Student: The target is a uracil-DNA glycosylase-like domain-containing protein from Bacteroidota: MNRITLKPFVRENLDILFVGLNPAVISNQKGHYFSVKQSFWNQLYKSGLILKEVDKEYADECIFGDTVFNINQRNFGITDLVTNIANSNSTEVTPTINDCIQLERTILEYKPKVAIILHSKVLKIFIHKHLGLKKKYFSNCGNMGQLLRNSDTTFFNIAFPHGNAIPDAAKIERYKEVKEFILK

The starting nanobody, numbered sequentially, is: EVQLVESGGGVVQPGGSLRLSCAASGFTISKYAMFWYRQAAGIERELIAYIFVAGITYYVDSVKGRFTISRDNSENTMYLQMNSLRAEDTGLYYCARRKDPRGANPRKPSAMDHWGQGTLVTVSS

Predicted starting complex, target first:
């Protein structure tokens, strides 16, 4: 039985809300987002979204739980589409309609300036199917615009930090675009 | 049972130094972000410095370069080394533990779940 120990960093006045698919097994065991591999944190640093290199082990506390190392002290948070299943194999994760409803409610309630979709399955299931959009967005496509009625939140899609064919530099460039967007 | 006990306060002349200690019991100090606040007469507690779980430190501008926060995990104790003390540093110094950084104001006193009793620092000639 995999008890969920990852708690979302979601609050009012977020400049960026990162949205993953679900807790990975090892990150959930540690209770810290992106605590297994350094790639996510390195991509944020190289893009200039964060001002210091941070060690993966507890980086989420520094970057999502505070603002002091974020560009212009901007406010970053993170959640997942599926919050109640820890699984490192995304093919075994099946988001429900209630998962999508809850994520939409979270975005409408907290009104982040930007929501970054970090997983192709979230792009497929939440963006394409749940929101019913006819336009098809591709992995790492960047700015997708405002996709919810009654919300000014701008959606971006950036490929997951590791485990895919998209180069590190391409992901960093998308993070630079987000940085320019939130600083306007 | 979580407890935080400050010590090391006292009377010192301007330009002097003090080292404050915050001894923790009932939890492992390195598993939490730990904070120093101070309270001068007639004002609210103000943030001085803190140390993240990862060991990264932050200082407010008024103390940066003069104060150094550290921790000794084998003694389960956090320290505040205060150098070049000034009259405006006079006040009651508290250590605090932040349990959950997910709130709206993660550095405000309301985000702390445990406080010490405070140790008094008086800077006067």
């Amino acid at each position: 039985m995999n008890r969920i120990t990852l708690k979302p960093f979601v609050r009012e006045n977020l400049d960026i809300l990162f949205v993953g698919l679900n807790p990975a097994v090892i990150s959930n065991q540690k209770g810290h987002y992106f605590s297994v591999k350094q790639s996510f944190w390195n991509q944020l640093y190289k893009s200039g979204l964060i001002l210091k290199e941070v060690d993966k082990e507890y980086a989420d506390e520094c970057i999502f739980g505070d603002t002091v190392f974020n560009i212009n002290q901007r406010n970053f948070g993170i959640t997942d589409l599926v919050t109640n299943i820890a699984n490192s194999n995304s093919t075994e994760v099946t988001p429900t309609i209630n998962d999508c409803i809850q994520l939409e409610r979270t975005i409408l309630e907290y009104k982040p300036k930007v929501a970054i979709i970090l997983h192709s399955k979230v792009l497929k299931i939440f963006i394409h199917k749940h929101l019913g959009l006819k336009k098809k967005y591709f992995s790492n496509c960047g700015n997708m615009g405002q996709l919810l009625r009654n919300s000014d939140t701008t959606f971006f899609n950036i490929a997951f930090p590791h485990g895919n064919a998209i180069p590190d530099a391409a992901k960093i460039e998308r993070y630079k675009e987000v940085k320019e967007f939130i600083l306007k | 049972e979580v407890q935080l006990v400050e010590s090391g306060g006292g009377v010192v002349q301007p330009g002097g130094s003090l080292r404050l200690s915050c001894a923790a019991s009932g939890f492992t100090i390195s598993k939490y972000a730990m904070f120093w606040y101070r309270q001068a007469a007639g004002i609210e507690r103000e943030l001085i410095a803190y140390i993240f779980v990862a060991g990264i430190t932050y200082y407010v501008d008024s103390v940066k370069g003069r104060f150094t926060i550290s921790r000794d995990n084998s003694e389960n104790t956090m320290y505040l080394q205060m150098n070049s003390l000034r009259a405006e540093d006079t006040g009651l110094y508290y250590c605090a533990r932040r349990k959950d950084p997910r709130g709206a104001n993660p550095r405000k006193p309301s985000a702390m779940d445990h406080w010490g009793q405070g140790t008094l620092v008086t800077v006067s000639s």

Tutor: Every structure here, and every gain, loss or neutral effect, is computed rather than measured.

Student: Binder V53 rests against target Y58 and E61, the binder's own Y58 against target V68, and binder P106 against target G65. True or false: V53→F/Y58→D/P106→S weakens binding.

Tutor: True, predicted binding is far weaker. No reliable pose emerges, and this design cannot separate the effects of added bulk, a new charge and a lost proline.

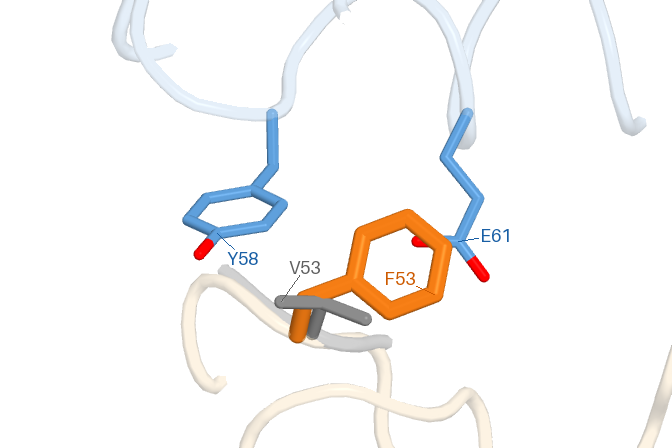
V53→F is overlaid on the earlier pose near target Y58 and E61, with the old side chain gray, the new orange and target residues blue. The close-ups each come from a single predicted structure, whose polar contacts are dashed; only those that persist from model to model count as bonds in the text.

Student: Binder R98, in CDR3, forms salt bridges with target E61 and D66. Would R98→H make the complex more or less stable?

Tutor: Much less stable in the prediction, with no convincing placement. Histidine is shorter and mostly neutral, so it probably cannot pair with those acids as arginine does.

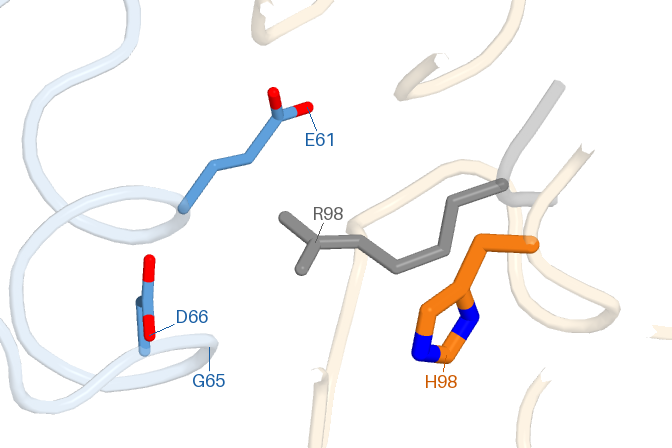
R98→H is shown with target E61, G65 and D66.

Student: Binder P101 lies against target F9, E61 and G65. What happens with P101→F?

Tutor: Predicted binding improves, and this design becomes the reference, the one we build on and compare against. F101 only grazes target R11 and G65, while binder P106 gains contact with target D66 and binder R102 and R107 lose some packing. These contacts don't explain the gain.

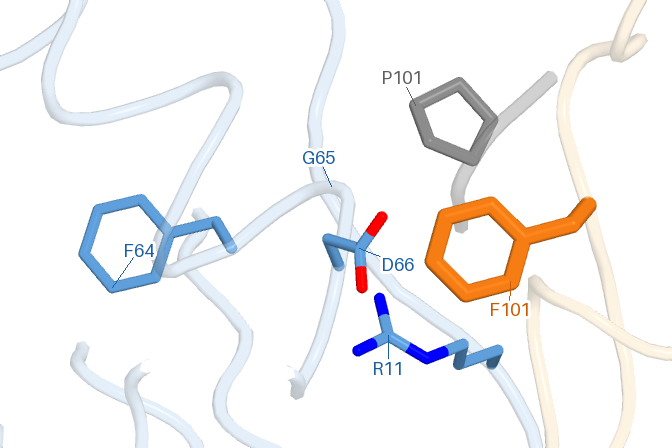
P101→F is shown near target R11, F64, G65 and D66, with the old binder overlaid on the new pose.

Student: Binder F52 contacts target E61, C62, D66, V68 and F69, R98 pairs with target D66, and D100 brushes target K7. True or false: F52→Y/R98→K/D100→F weakens binding.

Tutor: True, modelled binding falls sharply. F100 reaches target F9 and E61, but K98 trades the salt bridge for a hydrogen bond to target G65's backbone, and binder positions 52 to 54 lose contacts. Either loss could contribute.

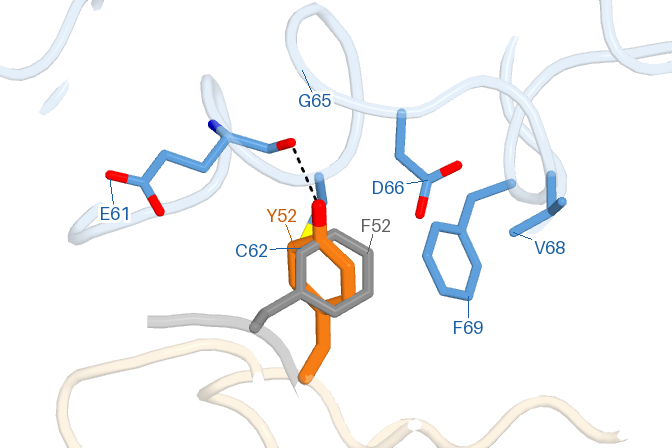
F52→Y is shown with target E61, C62, G65, D66, V68 and F69.

Student: Binder G103 skims target R11. Would the complex be more or less stable with G103→N?

Tutor: Less stable, by the prediction. Asparagine also just skims R11, so contacts offer no explanation. Perhaps CDR3 benefits from glycine's backbone freedom.

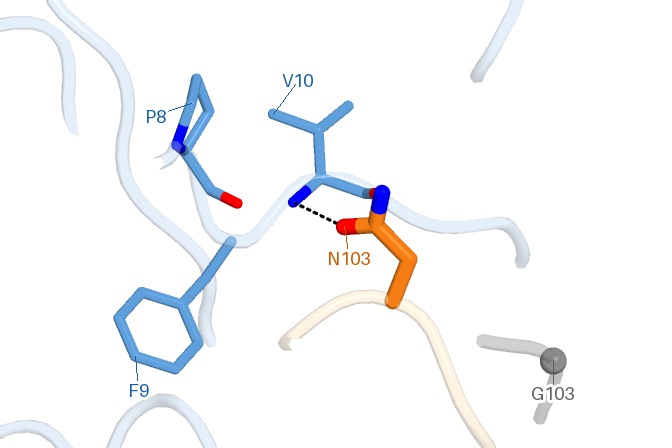
G103→N is shown near target P8, F9 and V10, with the old binder overlaid on the new pose.

Student: Binder A54 contacts target Y58 and E61, and P106 meets target D66. Binder R107 forms a salt bridge with that aspartate and hydrogen bonds to target T67 and Q73. What does A54→F/P106→T/R107→I do?

Tutor: Predicted binding deteriorates greatly, leaving no trustworthy pose. Isoleucine cannot make arginine's polar interactions, a plausible cause, though the other substitutions may also hurt.

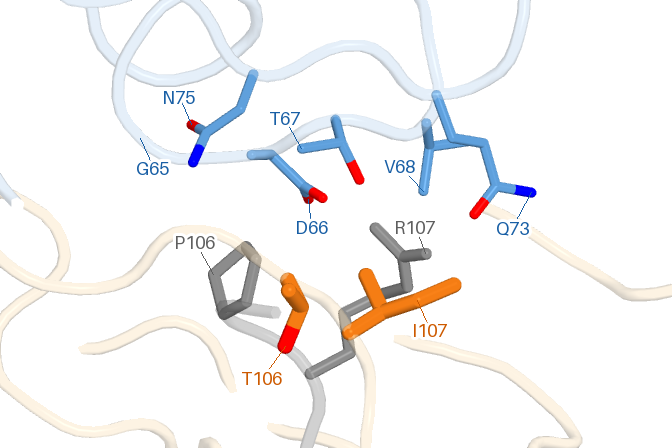
R107→I and P106→T are shown with target G65, D66, T67, V68, Q73 and N75.

Student: Binder F52, in CDR2, spans target helix residues E61 and C62 and loop residues D66, V68 and F69. True or false: F52→Y alone weakens binding.

Tutor: True, computed binding is far weaker. Tyrosine hydrogen bonds to target D66 but loses target V68. Binder Y50 stops packing against that aspartate, and V53 loses its hold on target E61. Accommodating the hydroxyl seems to disturb the neighbors.

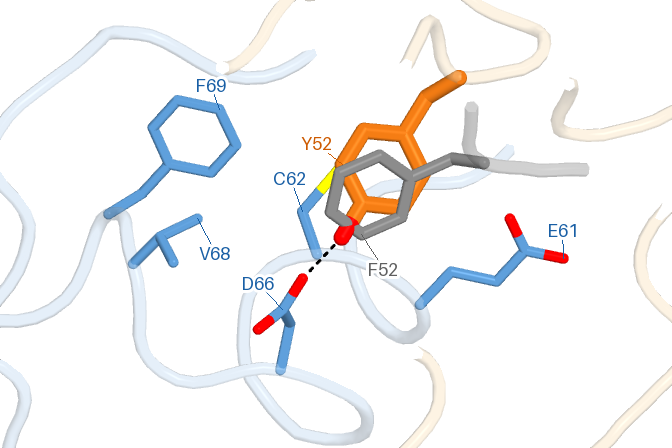
F52→Y is shown with target E61, C62, D66, V68 and F69.

Student: Binder Y58 leans on target V68. Would Y58→N leave the complex more or less stable?

Tutor: Less stable in the model. Asparagine hardly reaches V68, and a polar amide is probably a poor partner for that hydrophobic side chain.

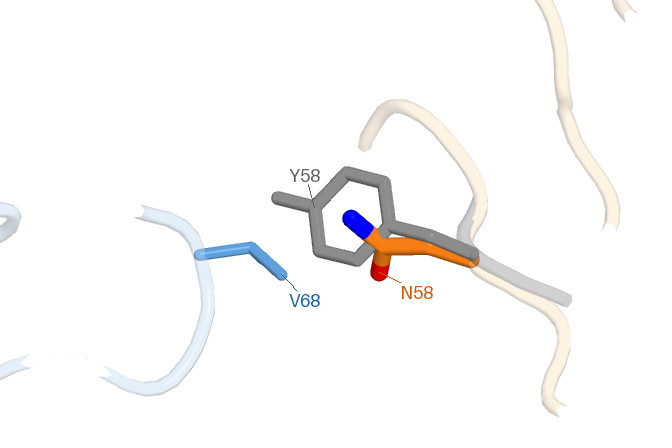
Binder Y58→N is shown with target V68.

Student: Binder F52 covers the target patch around C62, Y58 meets target V68, and R98 pairs with target D66. What happens with F52→V/Y58→V/R98→N?

Tutor: Expected binding drops steeply, with no dependable pose. Losing the ring at 52 or the charge at 98 could be responsible, but neither is isolated here.

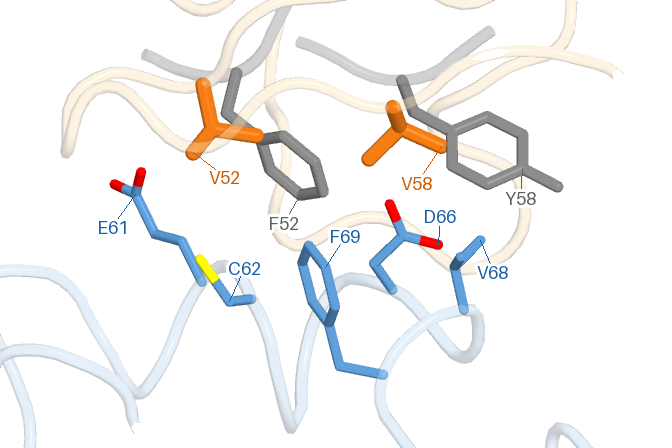
F52→V and Y58→V are shown with target E61, C62, D66, V68 and F69.

Student: Binder V53 holds target E61 through packing and a backbone hydrogen bond. True or false: V53→Y weakens binding.

Tutor: True, and the predicted loss is large. The binder's placement becomes uncertain, perhaps because an aromatic ring won't fit beside the target helix. The earlier design containing F53 is consistent with that.

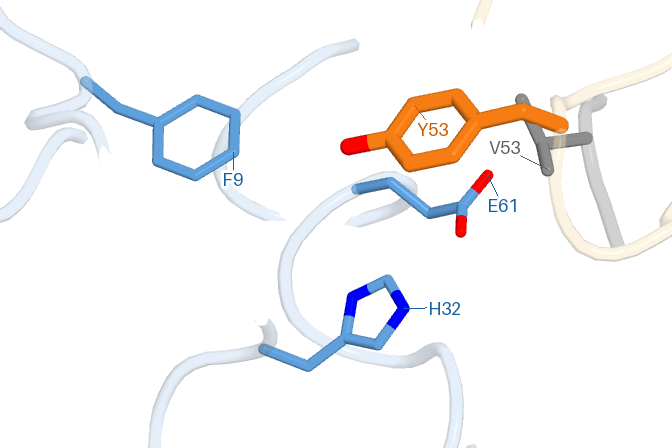
V53→Y is shown with target F9, H32 and E61.

Student: Binder Y58 still sits against target V68. Would Y58→V alone give a more or less stable complex?

Tutor: A more stable one is predicted, and it becomes the reference. Valine keeps the V68 contact, suggesting that a compact hydrophobic group suffices there.

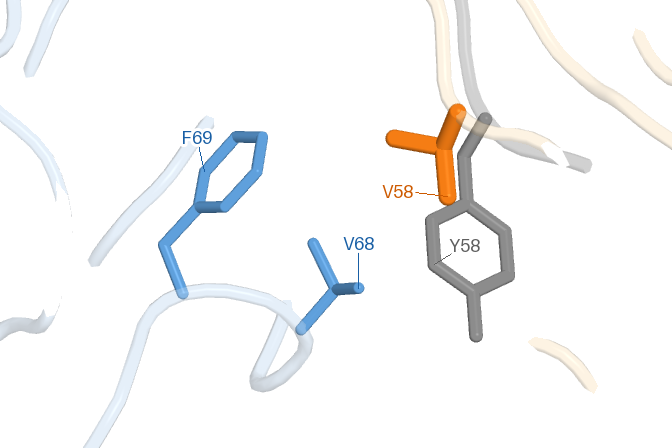
Binder Y58→V is shown with target V68 and F69.

Student: Binder R102 lies against target F9. How does binding respond to R102→Y?

Tutor: It is predicted to improve, so Y102 joins the reference. Tyrosine settles against target G65 and hydrogen bonds to its backbone, which may anchor CDR3 better.

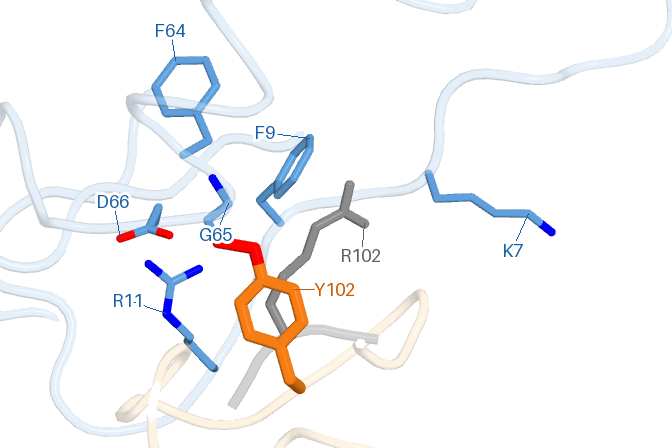
R102→Y is shown with target K7, F9, R11, F64, G65 and D66.

Student: Binder F101 now contacts target K7. True or false: F101→Y weakens binding.

Tutor: False; predicted binding barely shifts, and the reference keeps F101. Tyrosine only brushes target V10 and R11, so the K7 contact may contribute little.

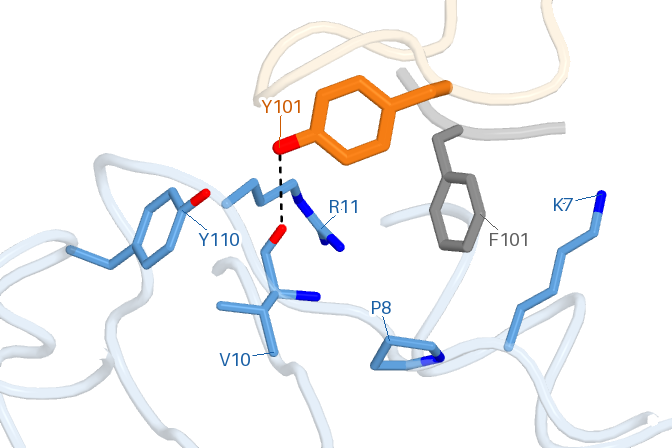
F101→Y is shown with target K7, P8, V10, R11 and Y110.

Student: Binder V58 touches target V68. What happens with V58→D?

Tutor: Modelled binding deteriorates severely, and no credible pose remains. A carboxylate is probably costly against a hydrophobic residue, particularly on a loop that also carries target D66.

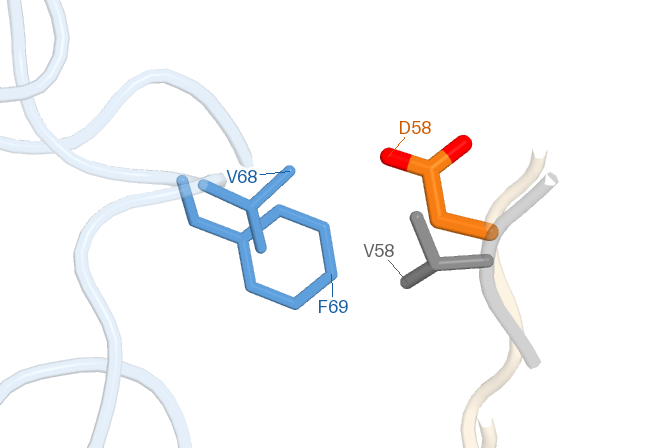
V58→D is shown with target V68 and F69.

Student: Binder F52 now contacts target E61, C62, D66 and V68. Would the complex be more or less stable with F52→N?

Tutor: Far less stable, the prediction says, with no clear docking position. A small amide presumably cannot replace the ring's broad nonpolar surface.

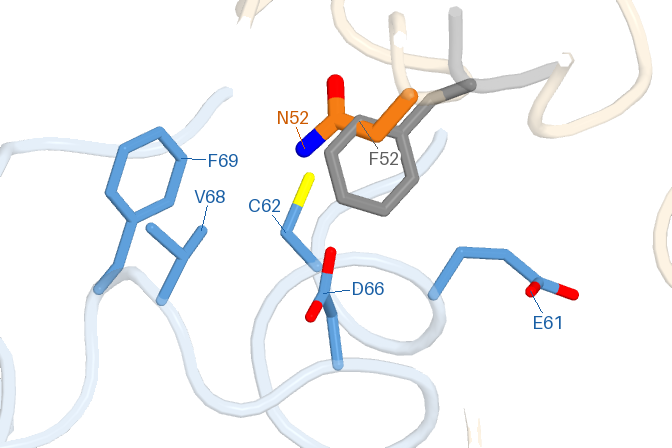
F52→N is shown with target E61, C62, D66, V68 and F69.

Student: Binder I56 nestles against target Y58 and F69. True or false: I56→F weakens binding.

Tutor: True, computed binding weakens. Phenylalanine contacts target C62 instead, suggesting that branched isoleucine fits those two target rings better.

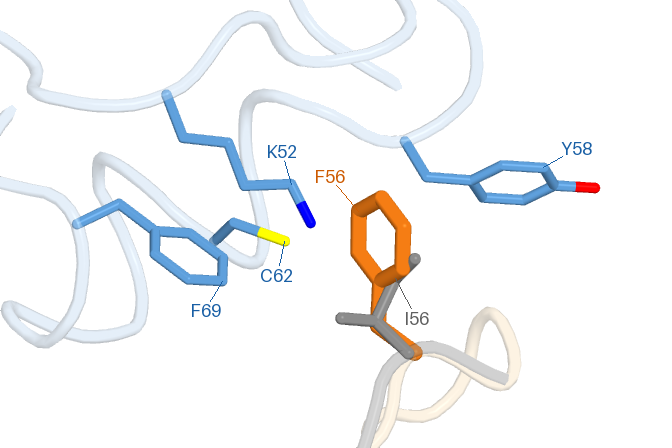
I56→F is shown with target K52, Y58, C62 and F69.

Student: Binder A54 touches target Y58, V58 touches target V68, and F101 touches target K7. Would A54→G/V58→Y/F101→P make the complex more or less stable?

Tutor: More stable in the prediction, making this the reference. G54 scarcely meets target Y58, which binder V53 now contacts. Binder Y58 covers target V68 and F69, and P101 meets target F9 and E61, although CDR2 loses contacts with that glutamate. Positions 58 and 101 return to residues whose replacement helped earlier, so either glycine compensates or their effects depend on their surroundings. No single substitution can take the credit.

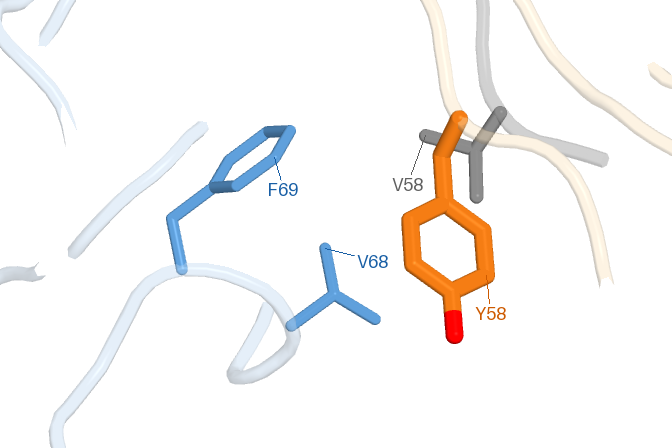
Binder V58→Y is shown with target V68 and F69.

Student: Which design ranks best overall?

Tutor: That one, predicted to bind far better than the start while differing only by A54→G/R102→Y: EVQLVESGGGVVQPGGSLRLSCAASGFTISKYAMFWYRQAAGIERELIAYIFVGGITYYVDSVKGRFTISRDNSENTMYLQMNSLRAEDTGLYYCARRKDPYGANPRKPSAMDHWGQGTLVTVSS

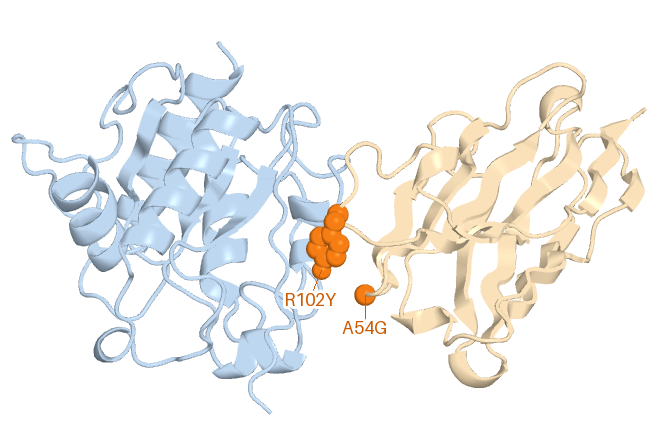
The whole complex shows the target in pale blue and the binder in pale orange, with orange spheres marking A54→G/R102→Y.

Student: What does this target want from a binder?

Tutor: The predictions favor surrounding target D66 with salt bridges from binder R98 and R107 and a hydrogen bond from Y50. Beside that, they favor a hydrophobic CDR2 face against target Y58, C62, V68 and F69: phenylalanine at binder position 52, valine at 53, isoleucine at 56, and valine or tyrosine at 58.

In CDR3, they prefer tyrosine at 102, which in the best design lies against target K7 and F9, and glycine over asparagine at 103. Position 101 accepts proline or an aromatic ring. Glycine at 54 belongs to the best combination but is untested alone.

They disfavor losing arginine at 98, tyrosine or asparagine at 52, aromatic bulk at 53 or 56, and asparagine or especially aspartate at 58.